# Designing a minibinder against SarZ, side chain by side chain

The target is the HTH-type transcriptional regulator SarZ from Gammaproteobacteria.

Target sequence: MKDETSIKASAPELDDLLCFSLYSTSLAMNKLYRKLLKPLDITYSQYLVLVTLWEQDEQAVNAIGERLYLDSATLTPLLKRMEASDLVTRKRALQDERSVIVSLTQNAKEMEAKVASIMEKAKCAANMDMTEFKETKDKLEKLRDNLLKNM

Starting minibinder: SRESAEREELRELLDDLDDPSNVDLAFEVLLAARRLSASELRARLRRSFVERGVPNAKHILSGVKAILESDPDIPDEILDVFEEVIFELNQ

This is the structural model for those sequences.
């Protein structure tokens, strides 16, 4: 009989992979938020930027990127499209021309009230009570931080 | 036309890149996303942007994705291809 290590050296199954669970959950979350945000005519990526700015307006692009775990190359086209849609303005900082400051428009400030139910609808779709929600969120954040630290 | 307006929008989204070929490439990607199946698109984008190492790849793909995300006619699986390729480029 082969030992246990020899048998387990074969390729793992997809359902045993934590990385695949995270990936497929992310795809499902994107689909959920696309549906929930459709009445507001904003994308999930735009929604995350707006949430960041509703917490603290007038942020540099790199600060938004650090908050969202995105680099400037990924963010710049997104922010430009948001500017064209009258959701944000972009201005170079006076003290550092390479620094671009992103600010909410009046339209975007008014939208904050319209998104109030989005998080509740997402919790309902995930079928989580508040304790499960907080525990899941905390575990995911700890995993992310550990992975980024050990790179 | 819609395509004319989208080409102009891509020019605006990518105007911080100094090579006009970036807009041409972005527009080719946009058109491909509307014609190809998800598996064909995945193969083409991986070949062009991951395997060949095109400069400004994340910028170009993010610009095209930003347009497609707002289009109700684009299937979820096409948007998933953009997520996958951009994720791979961040590895």
């Amino acid at each position: 009989m082969k030992d246990e290590t020899s048998i387990k050296a074969s390729a793992p199954e997809l359902d045993d992979l934590l990385c695949f669970s995270l990936y497929s959950t992310s795809l499902a979350m994107n689909k959920l938020y696309r549906k929930l945000l459709k009445p507001l005519d904003i994308t999930y990526s735009q929604y995350l930027v707006l949430v960041t700015l509703w917490e603290q307006d007038e942020q540099a692009v790199n600060a938004i990127g650090e908050r969202l775990y995105l680099d400037s190359a990924t963010l710049t086209p997104l922010l430009k499209r948001m500017e064209a849609s009258d959701l944000v303005t972009r201005k170079r900082a006076l003290q550092d021309e390479r620094s671009v400051i992103v600010s909410l428009t009046q339209n975007a400030k008014e939208m904050e009230a319209k998104v109030a139910s989005i998080m509740e609808k997402a919790k309902c779709a995930a079928n989580m009570d508040m304790t499960e929600f907080k525990e899941t969120k905390d575990k995911l954040e700890k995993l992310r931080d550990n992975l980024l630290k050990n790179m | 036309s819609r395509e004319s307006a989208e080409r102009e929008e891509l020019r605006e989204l990518l105007d911080d890149l100094d090579d006009p070929s970036n807009v041409d490439l972005a527009f080719e990607v946009l058109l491909a996303a509307r014609r190809l199946s998800a598996s064909e698109l995945r193969a083409r984008l991986r070949r062009s942007f991951v395997e060949r190492g095109v400069p400004n790849a994340k910028h170009i793909l993010s610009g095209v994705k930003a347009i497609l995300e707002s289009d109700p006619d684009i299937p979820d699986e096409i948007l998933d291809v953009f997520e996958e390729v951009i994720f791979e480029l961040n590895q």

All structures and binding effects described here are computed predictions, not laboratory measurements.

## Helix 5 and the target's Tyr23 and Leu27

Applied to the starting binder, Asp80Gln is predicted to be highly beneficial for binding. The original design has no convincing placement on SarZ, whereas this candidate docks with Gln80, in helix 5, against the target's Tyr23 and Leu27. A neutral amide probably suits these aromatic and aliphatic neighbors better than a short, charged carboxylate. The candidate becomes the template, the best design so far, on which further replacements are made.

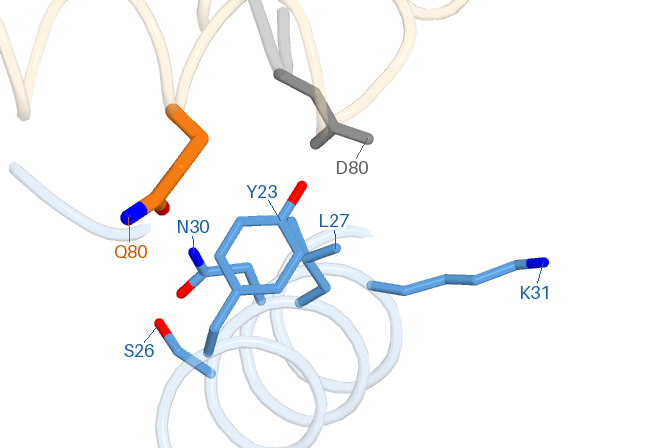
Asp80Gln, with the old side chain in gray, the new one in orange, and target residues Tyr23, Ser26, Leu27, Asn30 and Lys31 in blue. Only one of the repeated predictions is pictured each time, with dashes for its possible hydrogen bonds; the discussion ignores those that don't recur across predictions.

## Helix 4 and the target's Ala73 and Pro77

Taken on its own, His59Glu appears to strongly disfavor binding in the model. His59 lies against the target's Ala73 and Pro77, and with glutamate the binder has no reliable placement. Trading a ring for a charge may cost packing on this nonpolar patch. The template is unchanged.

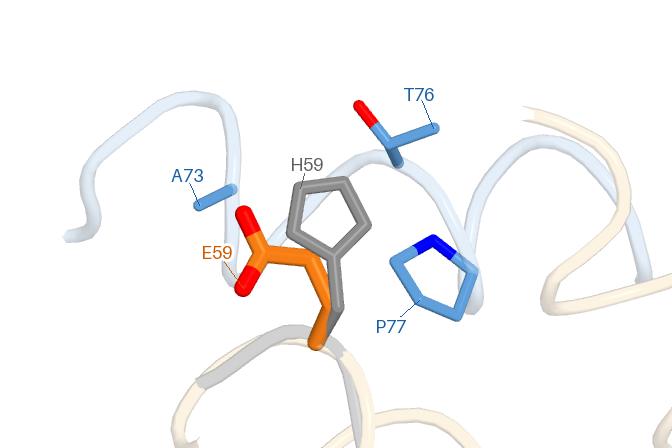
His59Glu, overlaid on the template's pose, near target residues Ala73, Thr76 and Pro77.

The candidate Val29Thr + His59Glu + Gly63Ala is classed as affinity-enhancing by the prediction. Position 29 makes no consistent target contact before or after, and Glu59 keeps only the contact with the target's Ala73. Ala63, however, rests on the target's Pro77, which glycine only grazed. Alanine adds a methyl group and generally steadies helices, which could make the glutamate tolerable, but no candidate isolates that effect. All three replacements enter the template.

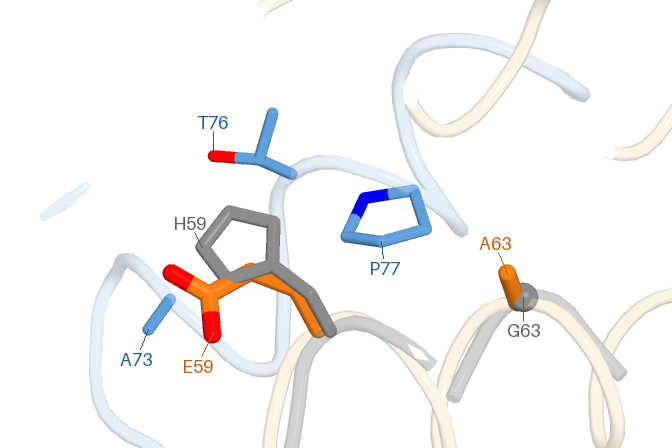
His59Glu and Gly63Ala beside target residues Ala73, Thr76 and Pro77.

## Around the target's Arg34, Pro77 and Arg81

Given Ile74Asp, predicted binding drops sharply. Ile74, in the loop before helix 5, forms a backbone hydrogen bond with the target's Arg34, while the aspartate candidate finds no dependable docking. Aspartate has the same backbone atoms, so the loss may arise because the hydrophobic side chain helps shape the loop. Ile74 stays.

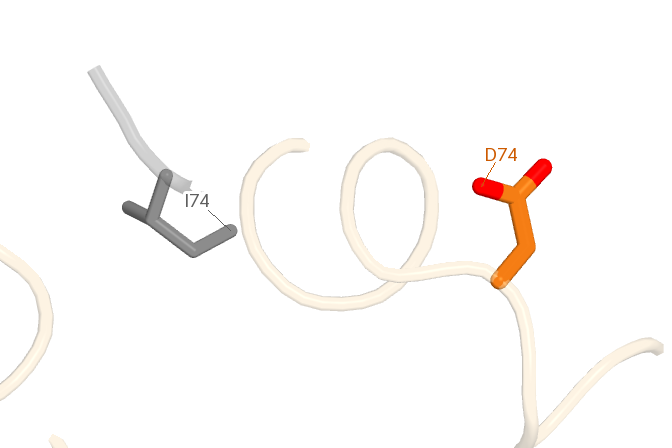
Ile74Asp, overlaid on the template's pose, with no target residue near enough to draw.

Ala66Asp makes modelled binding much weaker. Ala66, in helix 4, has a backbone hydrogen bond with the target's Arg81. Aspartate keeps it, adds a salt bridge, hydrogen-bonds to the target's Thr43 and Gln46, and presses against its Leu78 and Arg81. Elsewhere, the binder's Glu12 and Ile67 gain contacts, while its Glu9 and Ser62 lose their packing against the target's Arg81 and Pro77, respectively. Burying a carboxylate may cost more than the new bonds repay, and the template keeps alanine.

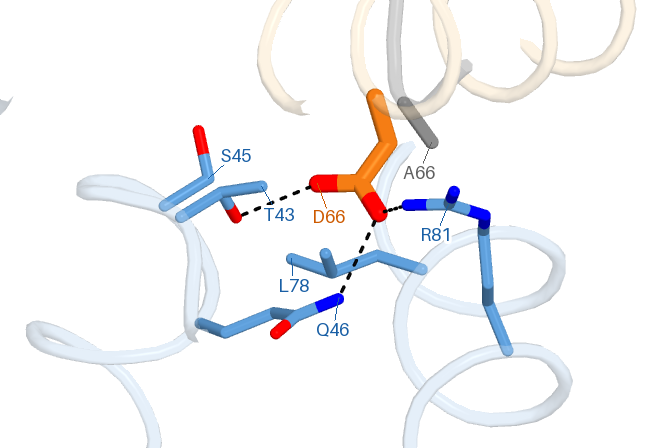
Ala66Asp among target residues Thr43, Ser45, Gln46, Leu78 and Arg81.

With Ala63Met on the binder, predicted binding is far down against the template. Alanine fits against the target's Pro77, but methionine leaves the complex without a trustworthy arrangement. Designs with glycine or alanine here can dock, suggesting room for only a small side chain. Ala63 stays.

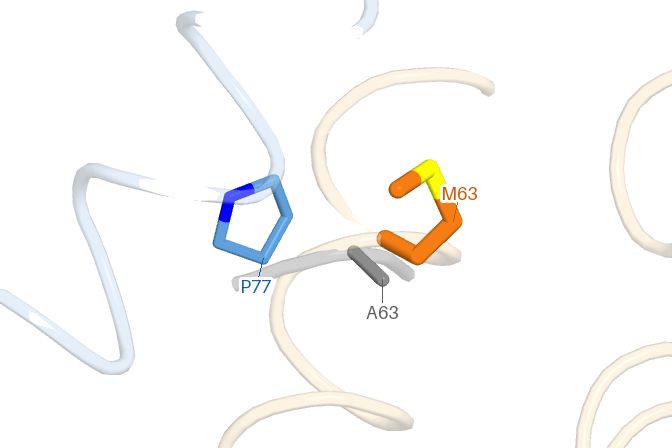
Ala63Met next to the target's Pro77.

Applied together, Glu12His + Leu13Tyr + Pro75Leu are predicted to be very detrimental to binding. In helix 1, Leu13 nestles against the target's Lys80 and Arg81 and has a backbone hydrogen bond with Lys80. The binder's Glu12 and Pro75 only brush the target's Lys80 and Arg34, respectively. The candidate cannot be placed reliably and is dropped. Tyrosine's bulk, a lost negative charge or a looser loop could each be responsible.

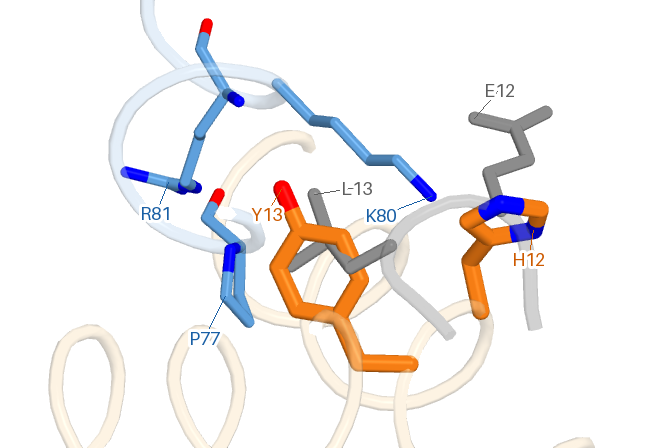
Leu13Tyr and Glu12His, overlaid on the template's pose, near target residues Pro77, Lys80 and Arg81.

By itself, Ser70Asn appears to disfavor modelled binding heavily. Both side chains hydrogen-bond from helix 4 to the target's Arg81, and the binder's Gln91 even gains a contact with the target's Met151. These contacts do not explain the loss. Serine remains.

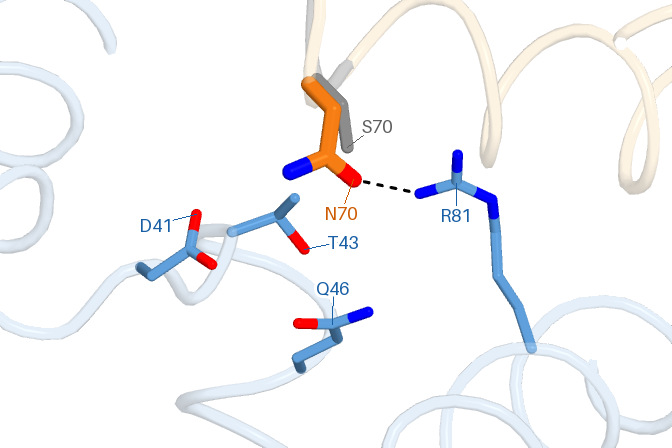
Ser70Asn with target residues Asp41, Thr43, Gln46 and Arg81.

## Helix 4 along the target's Asp71 to Pro77

The prediction classes Glu59Tyr as roughly affinity-neutral. Glutamate touches the target's Ala73, whereas tyrosine lies on its Thr76 and Pro77. The binder's Glu12 gains a backbone hydrogen bond with the target's Lys80, but binder Lys58 loses packing against target Asp71, and binder Ser62 loses its bond to the backbone of target Thr74. Gains and losses plausibly cancel, and the template keeps Glu59.

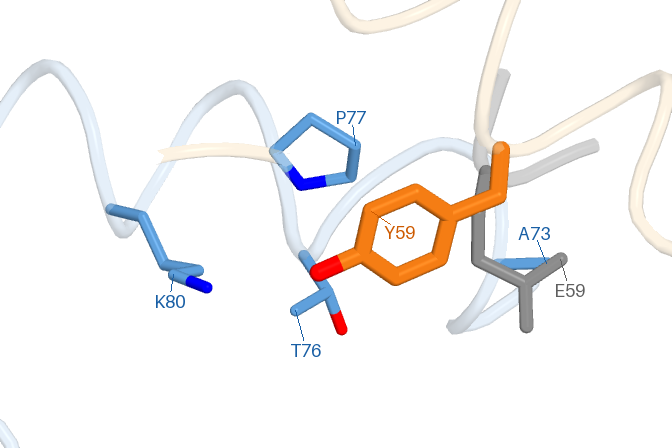
Glu59Tyr beside target residues Ala73, Thr76, Pro77 and Lys80.

Given Ser62Thr, computed binding falls steeply. Both residues sit against the target's Thr74 and Pro77, but only serine hydrogen-bonds to the Thr74 backbone. Threonine's extra methyl may crowd the site and turn the hydroxyl away. Since the previous candidate loses the same bond at no net cost, the bond may be only part of the explanation. Ser62 stays.

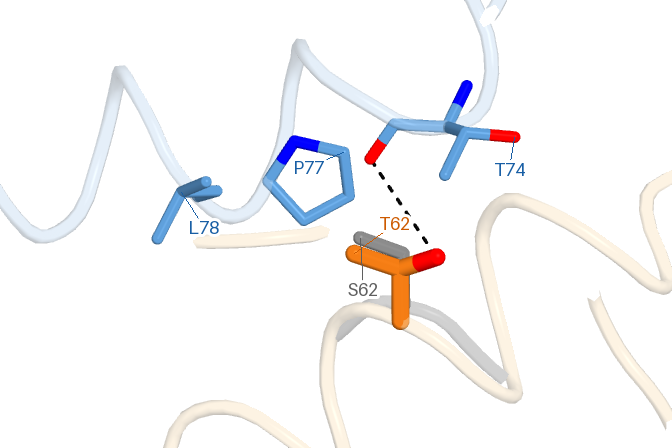
Ser62Thr against target residues Thr74, Pro77 and Leu78.

## The glutamates of helix 5

Glu84Lys makes predicted binding far weaker. Glu84 only skims the target's Tyr23, yet with lysine no credible complex emerges. So slight a contact explains little, though reversing the charge may be unfavorable near a site rich in lysine and arginine. The replacement is discarded.

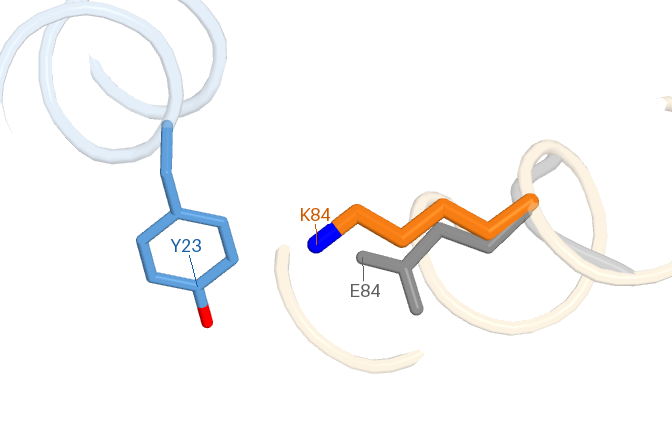
Glu84Lys, overlaid on the template's pose, near the target's Tyr23.

With Glu83Ala on the binder, expected binding is about level with the template. Neither side chain holds a lasting contact with SarZ, which probably explains the indifference. The template retains Glu83.

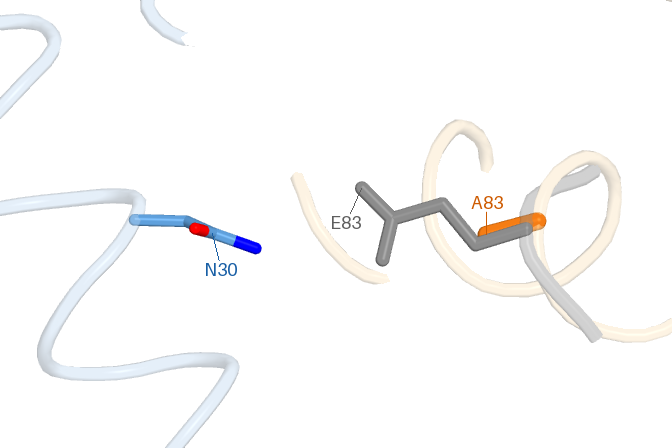
Glu83Ala with the target's Asn30.

## The target's Thr43 to Ser45, and its Arg81

Applied to the template, Glu69Asp is predicted to be strongly detrimental. From helix 4, Glu69 lies against the target's Thr43 and Ser45 and hydrogen-bonds to the backbone of its Tyr44 and Ser45, as well as the Ser45 side chain. Aspartate retains only the Thr43 contact. It has the same charge but is one carbon shorter, so reach seems to matter. Glu69 stays.

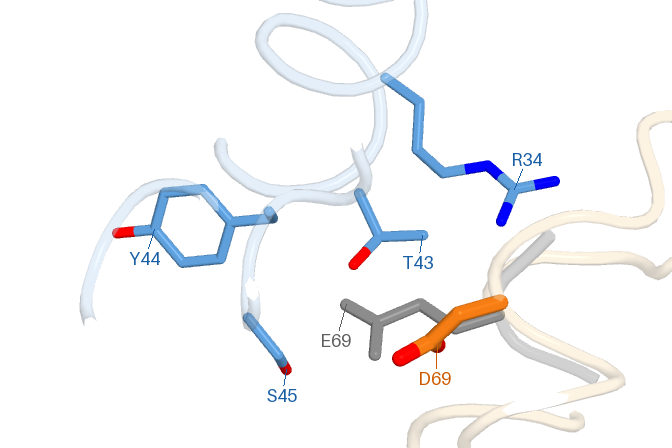
Glu69Asp with target residues Arg34, Thr43, Tyr44 and Ser45.

Taken as a set, Lys58Asn + Ile67Trp + Glu69Asn appears to greatly disfavor binding in the model. In the template, Lys58 touches the target's Ala73 and Asp71, forming a salt bridge with the latter. Ile67 grazes the target's Arg81, and Glu69 makes the bonds just described. The candidate has no convincing docking and is set aside. Shortening and neutralizing two contact residues may be to blame, as may tryptophan's bulk.

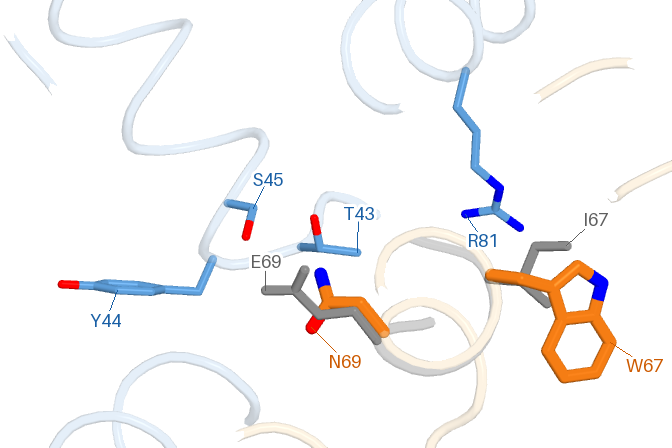
Glu69Asn and Ile67Trp, overlaid on the template's pose, near target residues Thr43, Tyr44, Ser45 and Arg81.

Glu9Phe is classed by the prediction as severely affinity-reducing. Glu9, in helix 1, lies alongside the target's Arg81 and forms a salt bridge with it, while the phenylalanine candidate has no dependable placement. A ring can stack on arginine, but here it apparently cannot substitute for the charge pair. Glu9 remains.

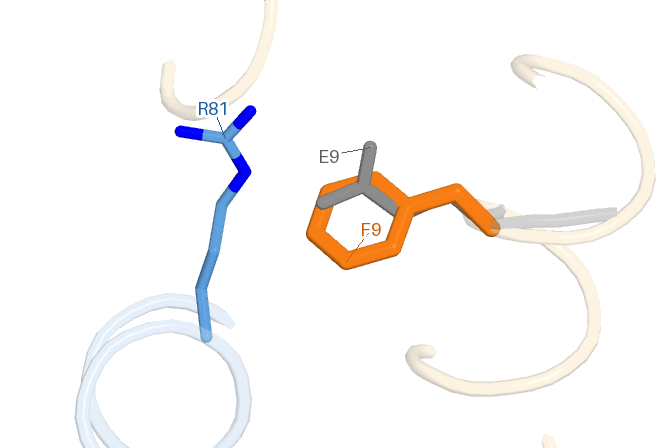
Glu9Phe, overlaid on the template's pose, beside the target's Arg81.

## The end of helix 5 and the target's Tyr69 to Thr74

Given Asn90Gln, predicted binding rises. Asn90 only just reaches the target's Leu70, Asp71 and Thr74. Glutamine settles against Leu70 and Asp71 and hydrogen-bonds to the target's Thr74 and to the backbone of its Tyr69 and Asp71. The extra carbon probably brings the same amide group within bonding distance. Gln90 joins the template.

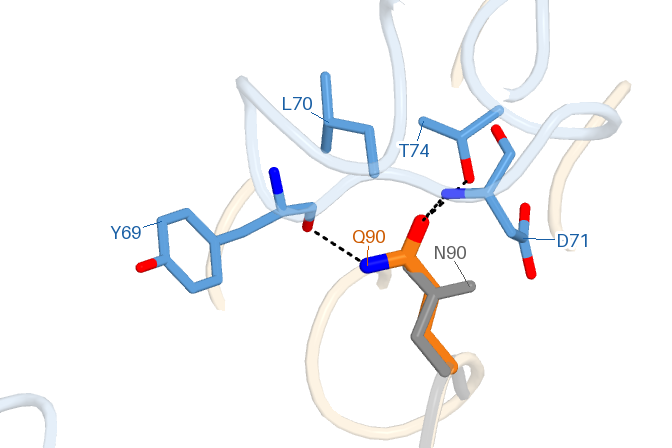
Asn90Gln with target residues Tyr69, Leu70, Asp71 and Thr74.

## The turn from helix 4 into helix 5

Ser70Leu + Ile74Val + Leu79Phe makes computed binding much weaker. Leu70 touches the target's Thr43 but gives up serine's hydrogen bond to its Arg81. Val74 keeps the backbone bond with the target's Arg34, and Phe79 leans on that arginine, which leucine only brushed. The binder's Ala66 loses its backbone bond with target Arg81, and binder Glu69 trades its bonds to the backbone of target Tyr44 and Ser45 for one to Thr43. The added packing seems not to repay the disturbed polar network, though no single replacement can be blamed. The template stands.

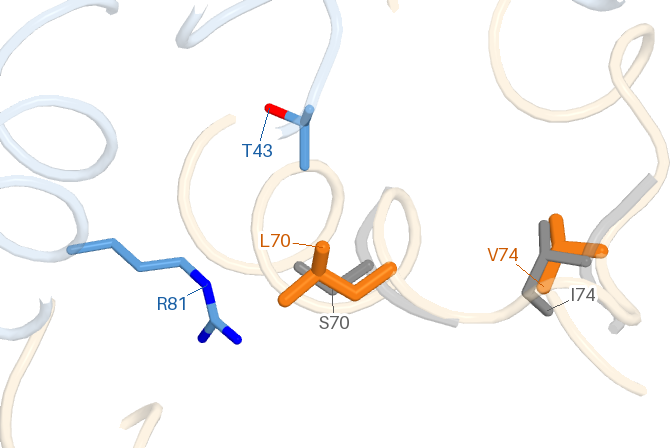
Ser70Leu and Ile74Val with target residues Thr43 and Arg81.

## The whole interface

The best design overall carries Val29Thr + His59Glu + Gly63Ala + Asp80Gln + Asn90Gln. It has a confidently modelled interface and is predicted to bind far better than the start.

Final sequence: SRESAEREELRELLDDLDDPSNVDLAFETLLAARRLSASELRARLRRSFVERGVPNAKEILSAVKAILESDPDIPDEILQVFEEVIFELQQ

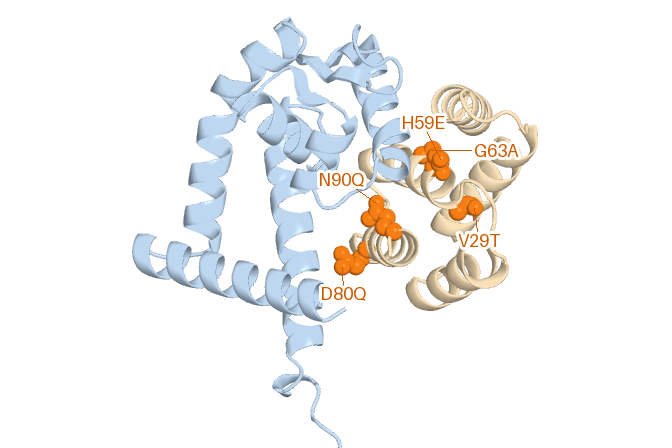
The final complex, with SarZ in pale blue, the binder in pale orange, and side chains that differ from the start as orange spheres.

## What SarZ wants from a binder

The predictions favor small side chains where helix 4 meets the target's Thr74, Pro77 and Arg81: serine at binder positions 62 and 70, and alanine at 63 and 66. They favor longer polar side chains where the target's backbone must be reached, namely Glu69 and Gln90, and a neutral Gln80 against the target's Tyr23 and Leu27.

Salt bridges surround these contacts. The binder's Glu9 pairs with target Arg81, its Asp15 and Asp16 with target Lys80, its Asp76 with target Arg34, and its Lys58 with target Asp71, although only Glu9 is probed alone. The favored design also keeps hydrophobic Leu13 and Ile74. Binder position 83 tolerates alanine, and position 59 accepts glutamate or tyrosine once Thr29 and Ala63 are present.

The predictions argue against extra bulk at binder positions 62, 63 and 70, aspartate at 66, 74 or 80, lysine at 84, and a shorter side chain at 69 or 90. They also warn against chasing new contacts at the expense of those already in place.